# Editing an antibody against an AP complex sigma subunit

The target is the sigma subunit of an AP complex from Glomeromycetes, and the binder is an antibody Fv. Every structure and outcome described here is computed, and none comes from an experiment.

Target sequence: MLRFFLFINKQGQTRFSRYYNVQLQPEERVLMEADISRKCLKRGDSQCSIFEFREYKLAFRRYASLFFVIGFDEEENHLAILELVHAYVEILNAYFDNVCELDIMFNIEKVHVILEEMVLNGRIVETNKNNVLAPVLEMDKTSK

Starting design: VH: QVQLQESGPGLVKPSETLSLTCTVSGFSVSYYGWHWVRQAPGKGLEWLGVIDVFGETHYNTPFTSRLTISVDTSKNQFSLKLSSVTAADTAVYYCARPGSKIALHWGQGTLVTVSS VL: EIVLTQSPDFQSVTPKEKVTITCRASQSISKNLHWYQQKPDQSPKLLIKHASQLESGIPSRFSGSGSGTDFTLTINSLEAEDAATYYCQQSNSLPFTFGQGTKLEIK

The two are predicted to dock like this:
């Protein structure tokens, strides 16, 4: 099961978070995100890797000025998670035309909407770029 | 469909605080960054600053000590305060929302005159 | 801070002619450049986003091109209603900046 998604900037600030069935208080999440941030910044030369963190495994990918982090449990296949990290970044890039931190800072709604098309209750349900983007682009036509 | 409406006093005395509100309809103020831009009479456009979705403010360098941008989610509004104004602050003030590709969509604008 | 320099500052043009306005950035901004039209006593109106993407409802006589540091707004057959001031704006980094503007008048 997927447990959380995080976007972290080079300064260690969380720019996006989504949790699935995680029993952590808000203050505990802040501390955990800080710990994750330090580990991702330390490994900044890696484009994508998986490593152990507490009761979770973390997969991350560096893109532009952001680290895209997925927390998951032992149930998940590592190759599927690496493919998910790649797919999510590529879908964000297709939508925002080379996604950057400013896109998130000024319009976080589509980041959430795109993730919800791909993941339902911590389960991967769609990874095809066109199938994810089609409903999102239809929403744009109706909310100008 | 998306409406940005500036409101506030048209006249402000020197040394006082200029205060403007932008009322947002069609979108939740919580989901976007909110920008202020101004234009002095006969002059070009000047970006003042933004409040982002995290509640953090980013101001253009000349305004860092005088400018405050804030959000009121209960009224679906955001606002600008510019302290210690002078005649040089006379301008049309615009609120703006980023659309796709971070391109700006503008309100109607409101003229603020700083005069004794 | 990224400086945008427009050229020309002013142009008087005959209807039906092709008009070209340039915007040059002091450093690479990729395609993070937008074009606005402002008529007297009106707010700016988005014409072109992301260097070349025509905004919905904008006539097809407007087009944009460029990437990196050099960008162009083109009006293929000028109409009288196109008399306005045109601004470029970058969204590559904060603070956002505008070009100084290009005023078009009809001869």
């Amino acid at each position: 099961m997927l447990r959380f998604f995080l976007f972290i900037n080079k300064q260690g600030q969380t720019r996006f978070s989504r949790y699935y069935n995680v029993q952590l208080q808000p203050e505990e999440r802040v501390l955990m995100e800080a710990d994750i941030s330090r580990k991702c910044l330390k490994r900044g030369d890696s484009q994508c890797s998986i490593f152990e963190f507490r009761e979770y495994k973390l997969a991350f990918r560096r893109y532009a000025s952001l680290f895209f982090v997925i927390g998951f449990d032992e149930e998940e296949n590592h190759l599927a998670i690496l493919e998910l990290v790649h797919a999510y970044v590529e879908i964000l890039n297709a939508y925002f035309d080379n996604v950057c931190e400013l896109d998130i800072m000024f319009n976080i709604e589509k980041v959430h909407v795109i993730l919800e098309e791909m993941v339902l209750n911590g389960r991967i349900v769609e990874t095809n770029k066109n199938n994810v983007l089609a409903p999102v682009l239809e929403m744009d036509k109706t909310s100008k | 469909q998306v409406q940005l409406q500036e409101s506030g006093p048209g006249l402000v005395k020197p040394s006082e605080t200029l205060s403007l509100t932008c009322t947002v309809s069609g979108f939740s103020v919580s989901y976007y960054g909110w920008h202020w831009v101004r234009q002095a009479p006969g002059k070009g456009l000047e970006w003042l600053g933004v409040i982002d979705v995290f509640g953090e403010t980013h101001y253009n360098t000349p305004f860092t000590s005088r400018l405050t941008i804030s959000v009121d989610t209960s009224k679906n509004q955001f606002s600008l305060k510019l302290s210690s104004v002078t005649a040089a602050d006379t301008a049309v003030y615009y609120c703006a929302r980023p659309g796709s590709k971070i391109a700006l969509h503008w309100g109607q604008g409101t003229l603020v005159t700083v005069s004794s | 801070e990224i400086v945008l320099t427009q050229s020309p500052d002013f142009q008087s043009v005959t209807p039906k002619e092709k008009v070209t306005i340039t915007c040059r950035a002091s450093q690479s901004i990729s395609k993070n450049l937008h074009w606005y039209q402002q008529k007297p006593d009106q707010s700016p109106k988005l014409l072109i986003k992301h260097a070349s993407q025509l905004e919905s409802g904008i006539p097809s006589r407007f087009s944009g091109s460029g990437s990196g540091t050099d960008f162009t707004l083109t009006i293929n057959s000028l109409e009288a209603e196109d008399a306005a001031t045109y601004y470029c704006q970058q969204s590559n980094s904060l603070p956002f900046t505008f070009g100084q503007g290009t005023k078009l008048e009809i001869k």

Residues are numbered sequentially along each chain, not by an antibody numbering scheme.

The starting design sits around target F106, which is surrounded by heavy-chain H35, V50, D52, V53, P98 and I102 and light-chain L94 and F96. Heavy-chain G33 and V53 form backbone-to-backbone hydrogen bonds with target F106 and M105, respectively. Farther out, CDR-H1 meets target N107 and E109, CDR-H2 reaches target R15, and heavy-chain K101 and light-chain H50 lie against target D97.

Each mutant is made from, and compared with, the best design so far, called the parent.

## Light-chain F96V

With light-chain F96V, predicted affinity decreases sharply, and the starting design remains the parent. The original ring rests against target F106. Valine is much shorter and probably leaves that side of the pocket unsupported, although the mutant cannot be placed on the target reliably enough to inspect its contacts.

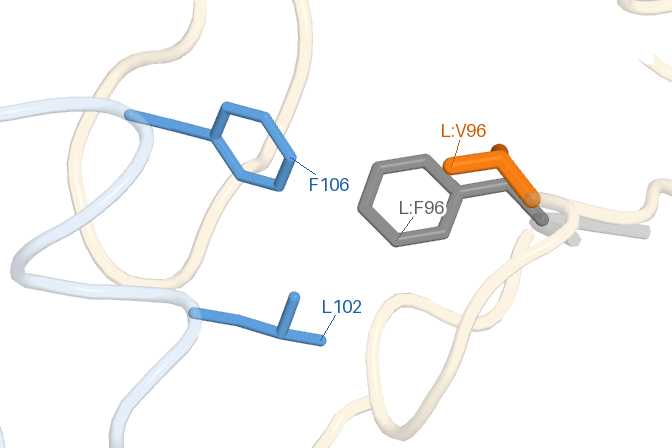
Light-chain F96V is shown with the old side chain in gray, the new one in orange, and target L102 and F106 in blue. Each close-up shows one of several predicted models, with close polar atoms joined by dashes; a bond that most other predictions lack is treated as absent in the text.

## Heavy-chain F54Y

Heavy-chain F54Y is predicted to improve binding, and this mutant becomes the parent. Phenylalanine lies against target R15, M105 and I108. Tyrosine gives up the I108 contact but keeps the others and adds a hydrogen bond to the R15 backbone. The site seems to suit an aromatic ring with a polar tip that can pair with exposed main chain.

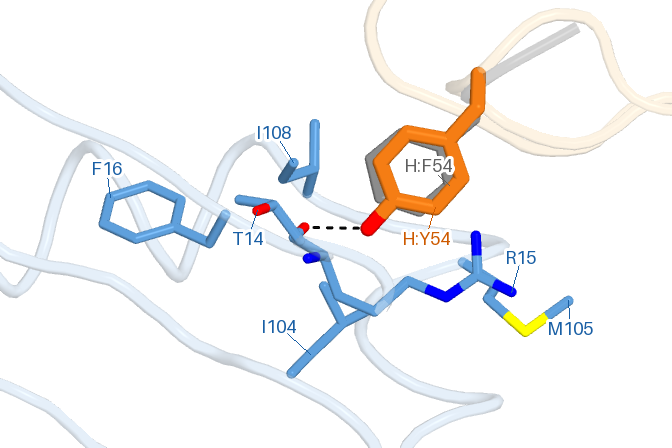
Heavy-chain F54Y appears with nearby target residues, including R15, M105 and I108.

## Light-chain Q53K

Predicted affinity increases with light-chain Q53K, so the edit is carried forward. Both glutamine and lysine only graze target D97 in this comparison. Elsewhere, heavy-chain K101 trades a hydrogen bond to the backbone of target Y95 for a salt bridge with target D103. The gain may come from that rearrangement, from extra positive charge near an acidic patch, or from both.

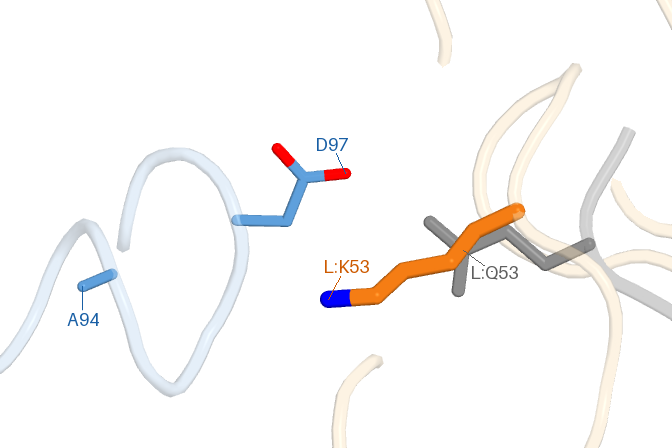
Light-chain Q53K is drawn beside target A94 and D97.

## Heavy-chain Y32A

Heavy-chain Y32A is predicted to impair binding and is dropped. In the parent, this CDR-H1 tyrosine lies along target N107 and E109 and hydrogen-bonds to E109. Alanine manages only a glancing contact with target F106. Losing both the ring's surface and the hydrogen bond is the likely cost.

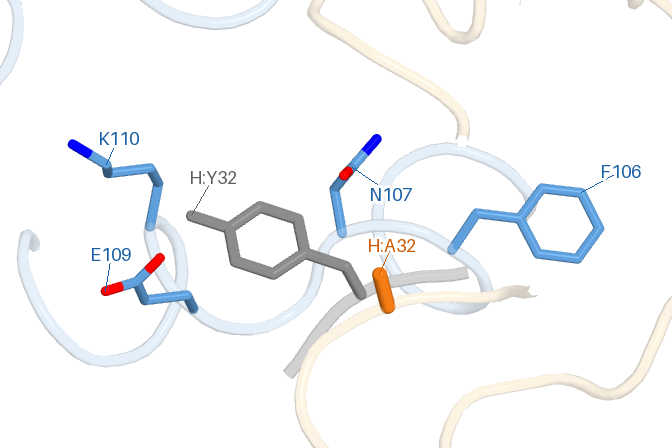
Heavy-chain Y32A is shown with target F106, N107, E109 and K110.

## Heavy-chain D52P

Heavy-chain D52P brings a large decrease in predicted affinity, and the parent stands. The aspartate sits against target M105 and F106, whereas the proline mutant has no dependable modelled position on the target. Proline restricts the backbone and lacks an amide hydrogen, so it may distort CDR-H2 just where neighboring heavy-chain V53 bonds to the target's main chain.

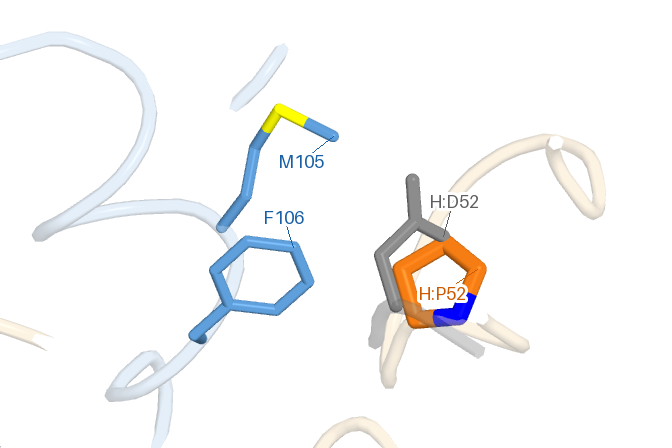
Heavy-chain D52P appears beside target M105 and F106.

## Heavy-chain I102N

For heavy-chain I102N, predicted affinity increases, giving a new parent. Isoleucine in this CDR-H3 position touches target L102, D103 and F106. Asparagine stays against F106 and forms a hydrogen bond to the L102 backbone, while heavy-chain K101 gains one to the backbone of target D97. Even beside hydrophobic side chains, an amide can apparently be worth more than a nonpolar group if it finds a backbone partner.

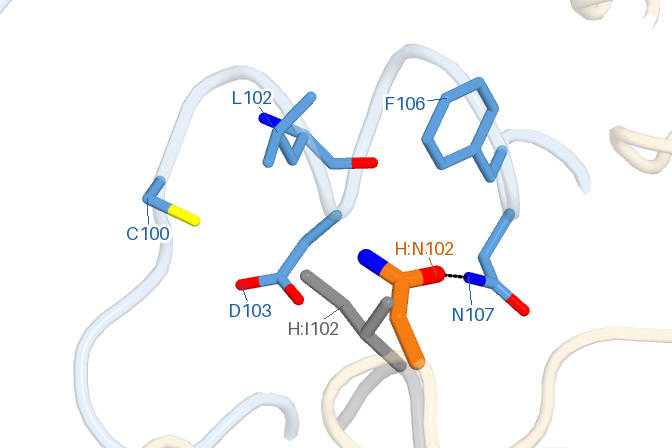
Heavy-chain I102N is drawn among target residues including L102, D103 and F106.

## Heavy-chain S100G

Heavy-chain S100G leaves predicted affinity essentially unchanged, so serine stays. Neither residue makes a lasting contact with the target, which fits the neutral result. In the mutant, light-chain K49 comes near the similarly charged target K144, with no evident net penalty.

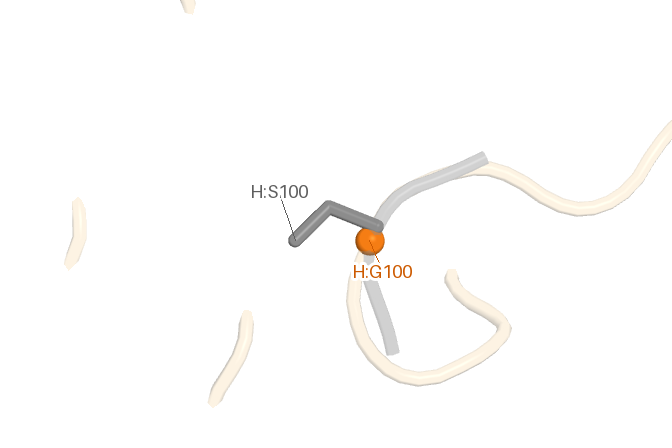
Heavy-chain S100G is shown with no target residue close enough to draw.

## Heavy-chain N102M

Heavy-chain N102M is predicted to impair binding severely and is discarded. Methionine touches target L102 and F106 but loses asparagine's hydrogen bond to the L102 backbone. Light-chain F96 also loses contact with target F106, although heavy-chain K101 settles against target D97. Beyond the missing bond, the longer side chain may disturb the pocket around F106.

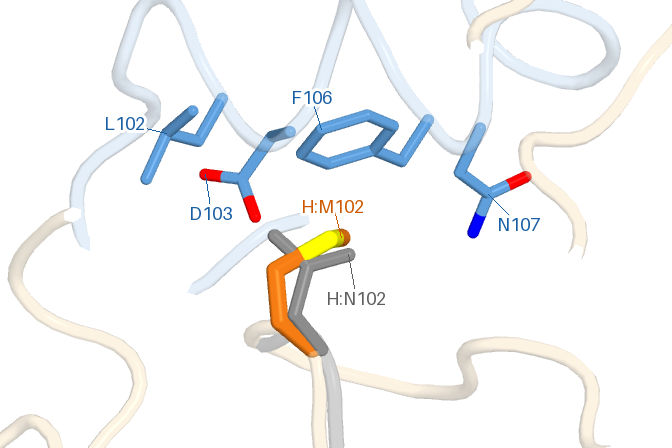
Heavy-chain N102M appears with target L102, D103, F106 and N107.

## Heavy-chain K101R

Predicted affinity decreases with heavy-chain K101R, and lysine is retained. In the current parent, lysine hydrogen-bonds to the backbones of target F96, D97 and N98 and forms a salt bridge with target D103. Arginine merely rests against D97. The charge is the same, but its broad, flat guanidinium group probably cannot fit where lysine's compact ammonium group does.

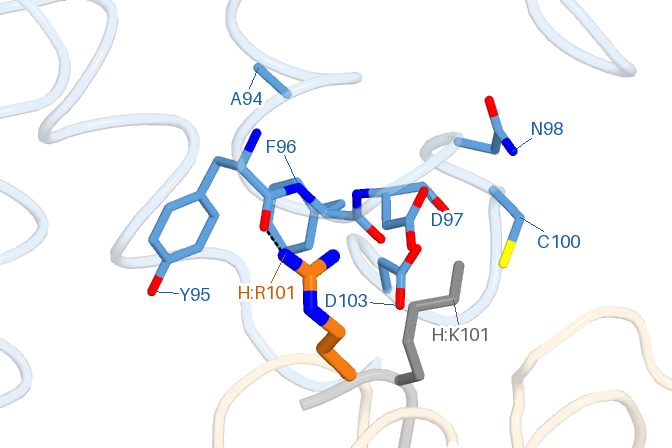
Heavy-chain K101R is shown with target residues including F96, D97, N98 and D103.

## Heavy-chain N102G

With heavy-chain N102G, predicted affinity decreases, and the parent is kept. Glycine makes no consistent target contact, giving up both the bond to the target L102 backbone and the packing against target F106. Together with isoleucine and methionine, it suggests that this position needs a modest side chain able to hydrogen-bond, and that simply removing bulk is not enough.

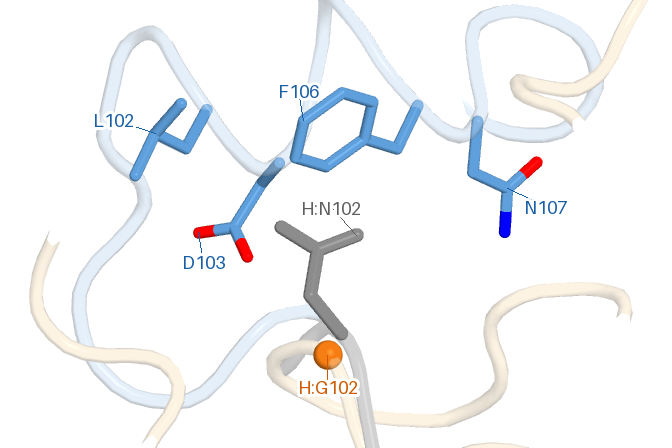
Heavy-chain N102G is drawn with target L102, D103, F106 and N107.

## Light-chain K53R

Light-chain K53R makes little difference to predicted affinity and is not adopted. In the model of the current parent, the lysine now forms a salt bridge with target D97, and arginine does the same. Unlike heavy-chain position 101, this site appears to accept a positive charge in either shape.

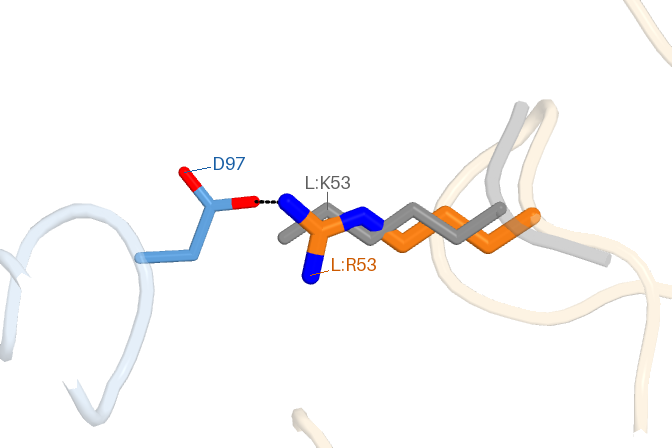
Light-chain K53R appears next to target D97.

## Light-chain S56R

Predicted affinity holds about level with light-chain S56R, so the parent is unchanged. Serine brushes target K144, and arginine brushes both target K141 and K144. Like charges might be expected to repel, but these marginal contacts near the end of the target chain probably leave the side chains room to avoid each other.

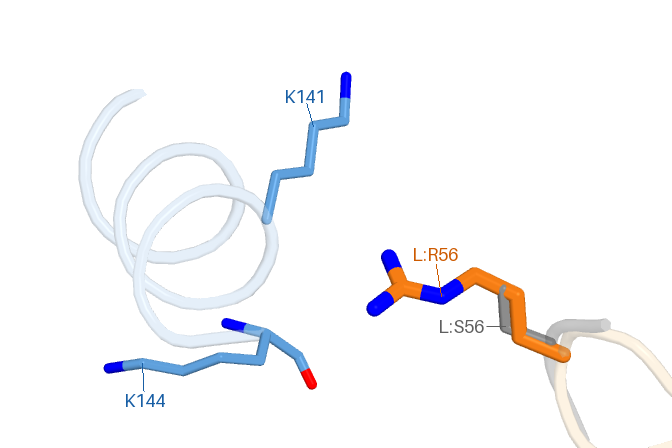
Light-chain S56R is shown near target K141 and K144.

## Heavy-chain K101Q

Heavy-chain K101Q is predicted to impair binding and is set aside. Glutamine bonds to the backbone of target Y95, in place of lysine's backbone bonds and its salt bridge with target D103. Heavy-chain N102 also shifts its hydrogen bond from target L102 to D103, and light-chain K49 approaches the like charge of target K144. Read alongside the arginine mutant, this suggests that both charge and shape matter here.

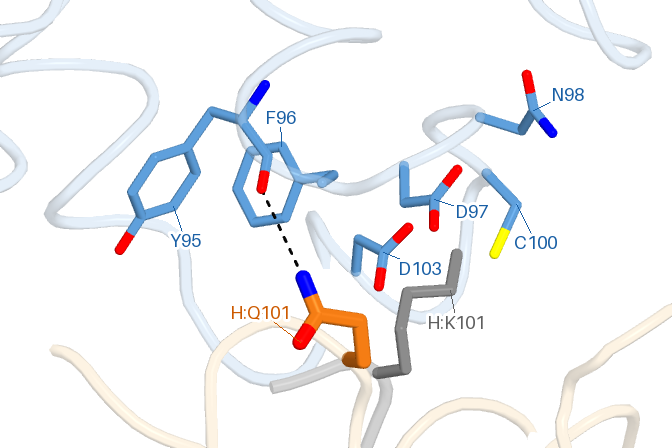
Heavy-chain K101Q is drawn with target residues including Y95, D97 and D103.

## Heavy-chain V50A

Heavy-chain V50A is predicted to improve binding, and the mutant takes over as parent. Alanine touches target F106, as valine does, while light-chain F96 loses its contact with that ring. A smaller side chain may let F106 settle more comfortably, but the contacts alone do not explain the gain.

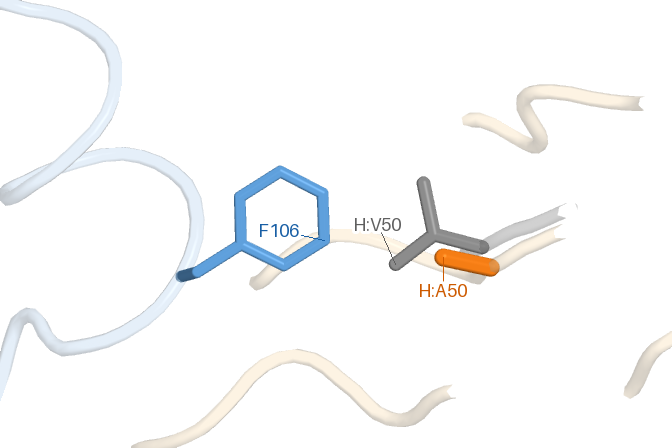
Heavy-chain V50A appears beside target F106.

## Heavy-chain G33L

Predicted affinity decreases steeply with heavy-chain G33L, so glycine stays. In the parent, its backbone hydrogen-bonds directly to the backbone of target F106. The leucine mutant yields no trustworthy bound arrangement. Where main chains approach this closely, there is probably no room for a bulky side chain.

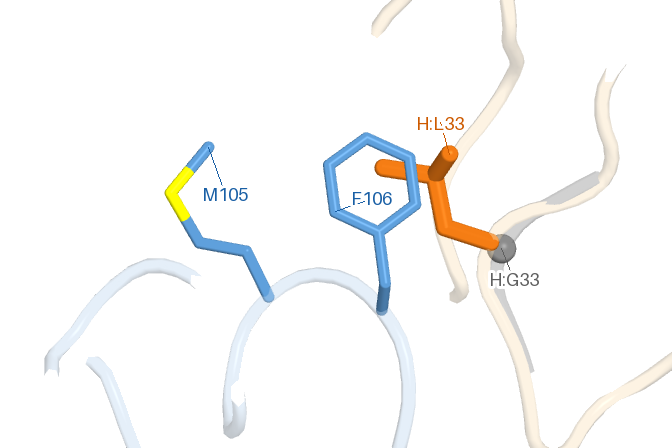
Heavy-chain G33L is laid onto the parent's pose, with target M105 and F106 drawn.

## Heavy-chain E56W

For heavy-chain E56W, predicted affinity decreases, and the edit is dropped. The glutamate, salt-bridged to target R15 in the starting design, only skims it in this parent, and tryptophan only skims target Q13 and R15. Nearby, heavy-chain D52 gains a salt bridge with R15, while heavy-chain Y54 leaves target M105, touching target F16 and bonding to its backbone. The lost M105 packing or the lost negative charge may outweigh these additions, though the cause is unclear.

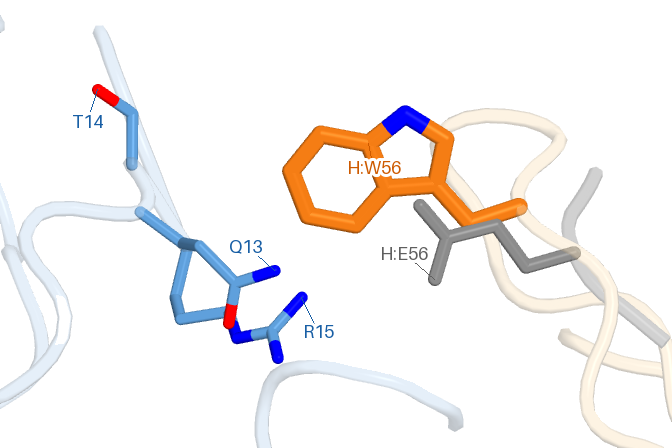
Heavy-chain E56W is shown with target Q13, T14 and R15.

## Heavy-chain D52I

Heavy-chain D52I is predicted to impair binding, and aspartate is retained. Isoleucine still lies against target M105 and F106, but hydrogen bonds disappear elsewhere. Heavy-chain Y31 and V53 lose their backbone bonds with target I108 and M105, respectively, and heavy-chain Y32 loses its bond to target E109. As with proline, the likely lesson is that aspartate helps hold the surrounding loops in position.

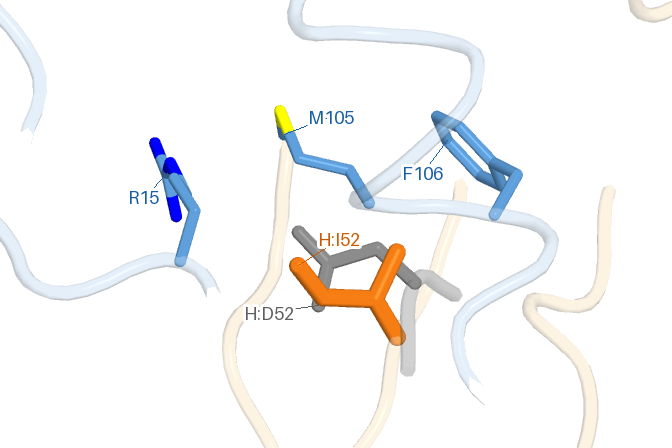
Heavy-chain D52I is drawn with target R15, M105 and F106.

## The final design

The best design carries heavy-chain V50A/F54Y/I102N and light-chain Q53K. Its predicted affinity is far higher than that of the starting design, and its interface is modelled with confidence.

Final design: VH: QVQLQESGPGLVKPSETLSLTCTVSGFSVSYYGWHWVRQAPGKGLEWLGAIDVYGETHYNTPFTSRLTISVDTSKNQFSLKLSSVTAADTAVYYCARPGSKNALHWGQGTLVTVSS VL: EIVLTQSPDFQSVTPKEKVTITCRASQSISKNLHWYQQKPDQSPKLLIKHASKLESGIPSRFSGSGSGTDFTLTINSLEAEDAATYYCQQSNSLPFTFGQGTKLEIK

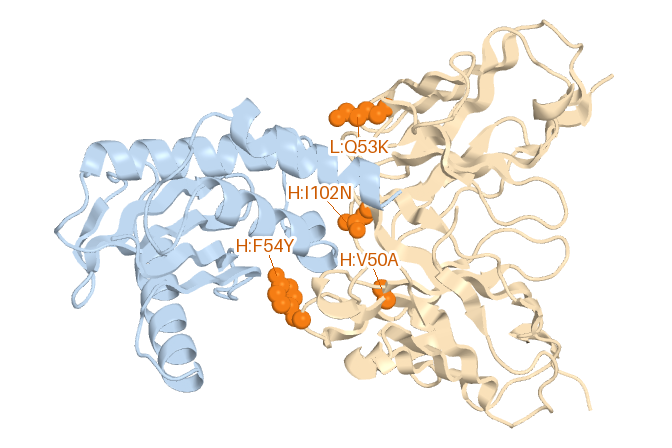
The whole final complex shows the target in pale blue and the binder in pale orange, with heavy-chain V50A/F54Y/I102N and light-chain Q53K as orange spheres.

## What this target wants from a binder

The predictions favor a close but uncrowded pocket for target F106, lined by heavy-chain H35, A50, D52, V53, P98 and N102 and light-chain L94. Alanine is preferred to valine at heavy-chain position 50. Phenylalanine is strongly preferred to valine at light-chain position 96 in the starting design, and it ends up against target L102.

They also favor hydrogen bonds to the target's exposed backbone. Heavy-chain Y31, G33 and V53 supply these through their own main chain, apparently helped by D52. Others come with tyrosine at heavy-chain position 54, lysine at 101 and asparagine at 102.

The target's acidic residues call for matching partners: heavy-chain Y32 for E109, heavy-chain K101 for D103, and either lysine or arginine at light-chain position 53, alongside light-chain H50, for D97. Heavy-chain position 100 and light-chain position 56 appear indifferent to the edits tried.

On the heavy chain, the predictions argue against bulk at 33, trimming Y32, proline or isoleucine at 52, tryptophan at 56, and methionine or glycine at 102. At 101, neither arginine's charge nor glutamine's polarity is predicted to stand in for lysine.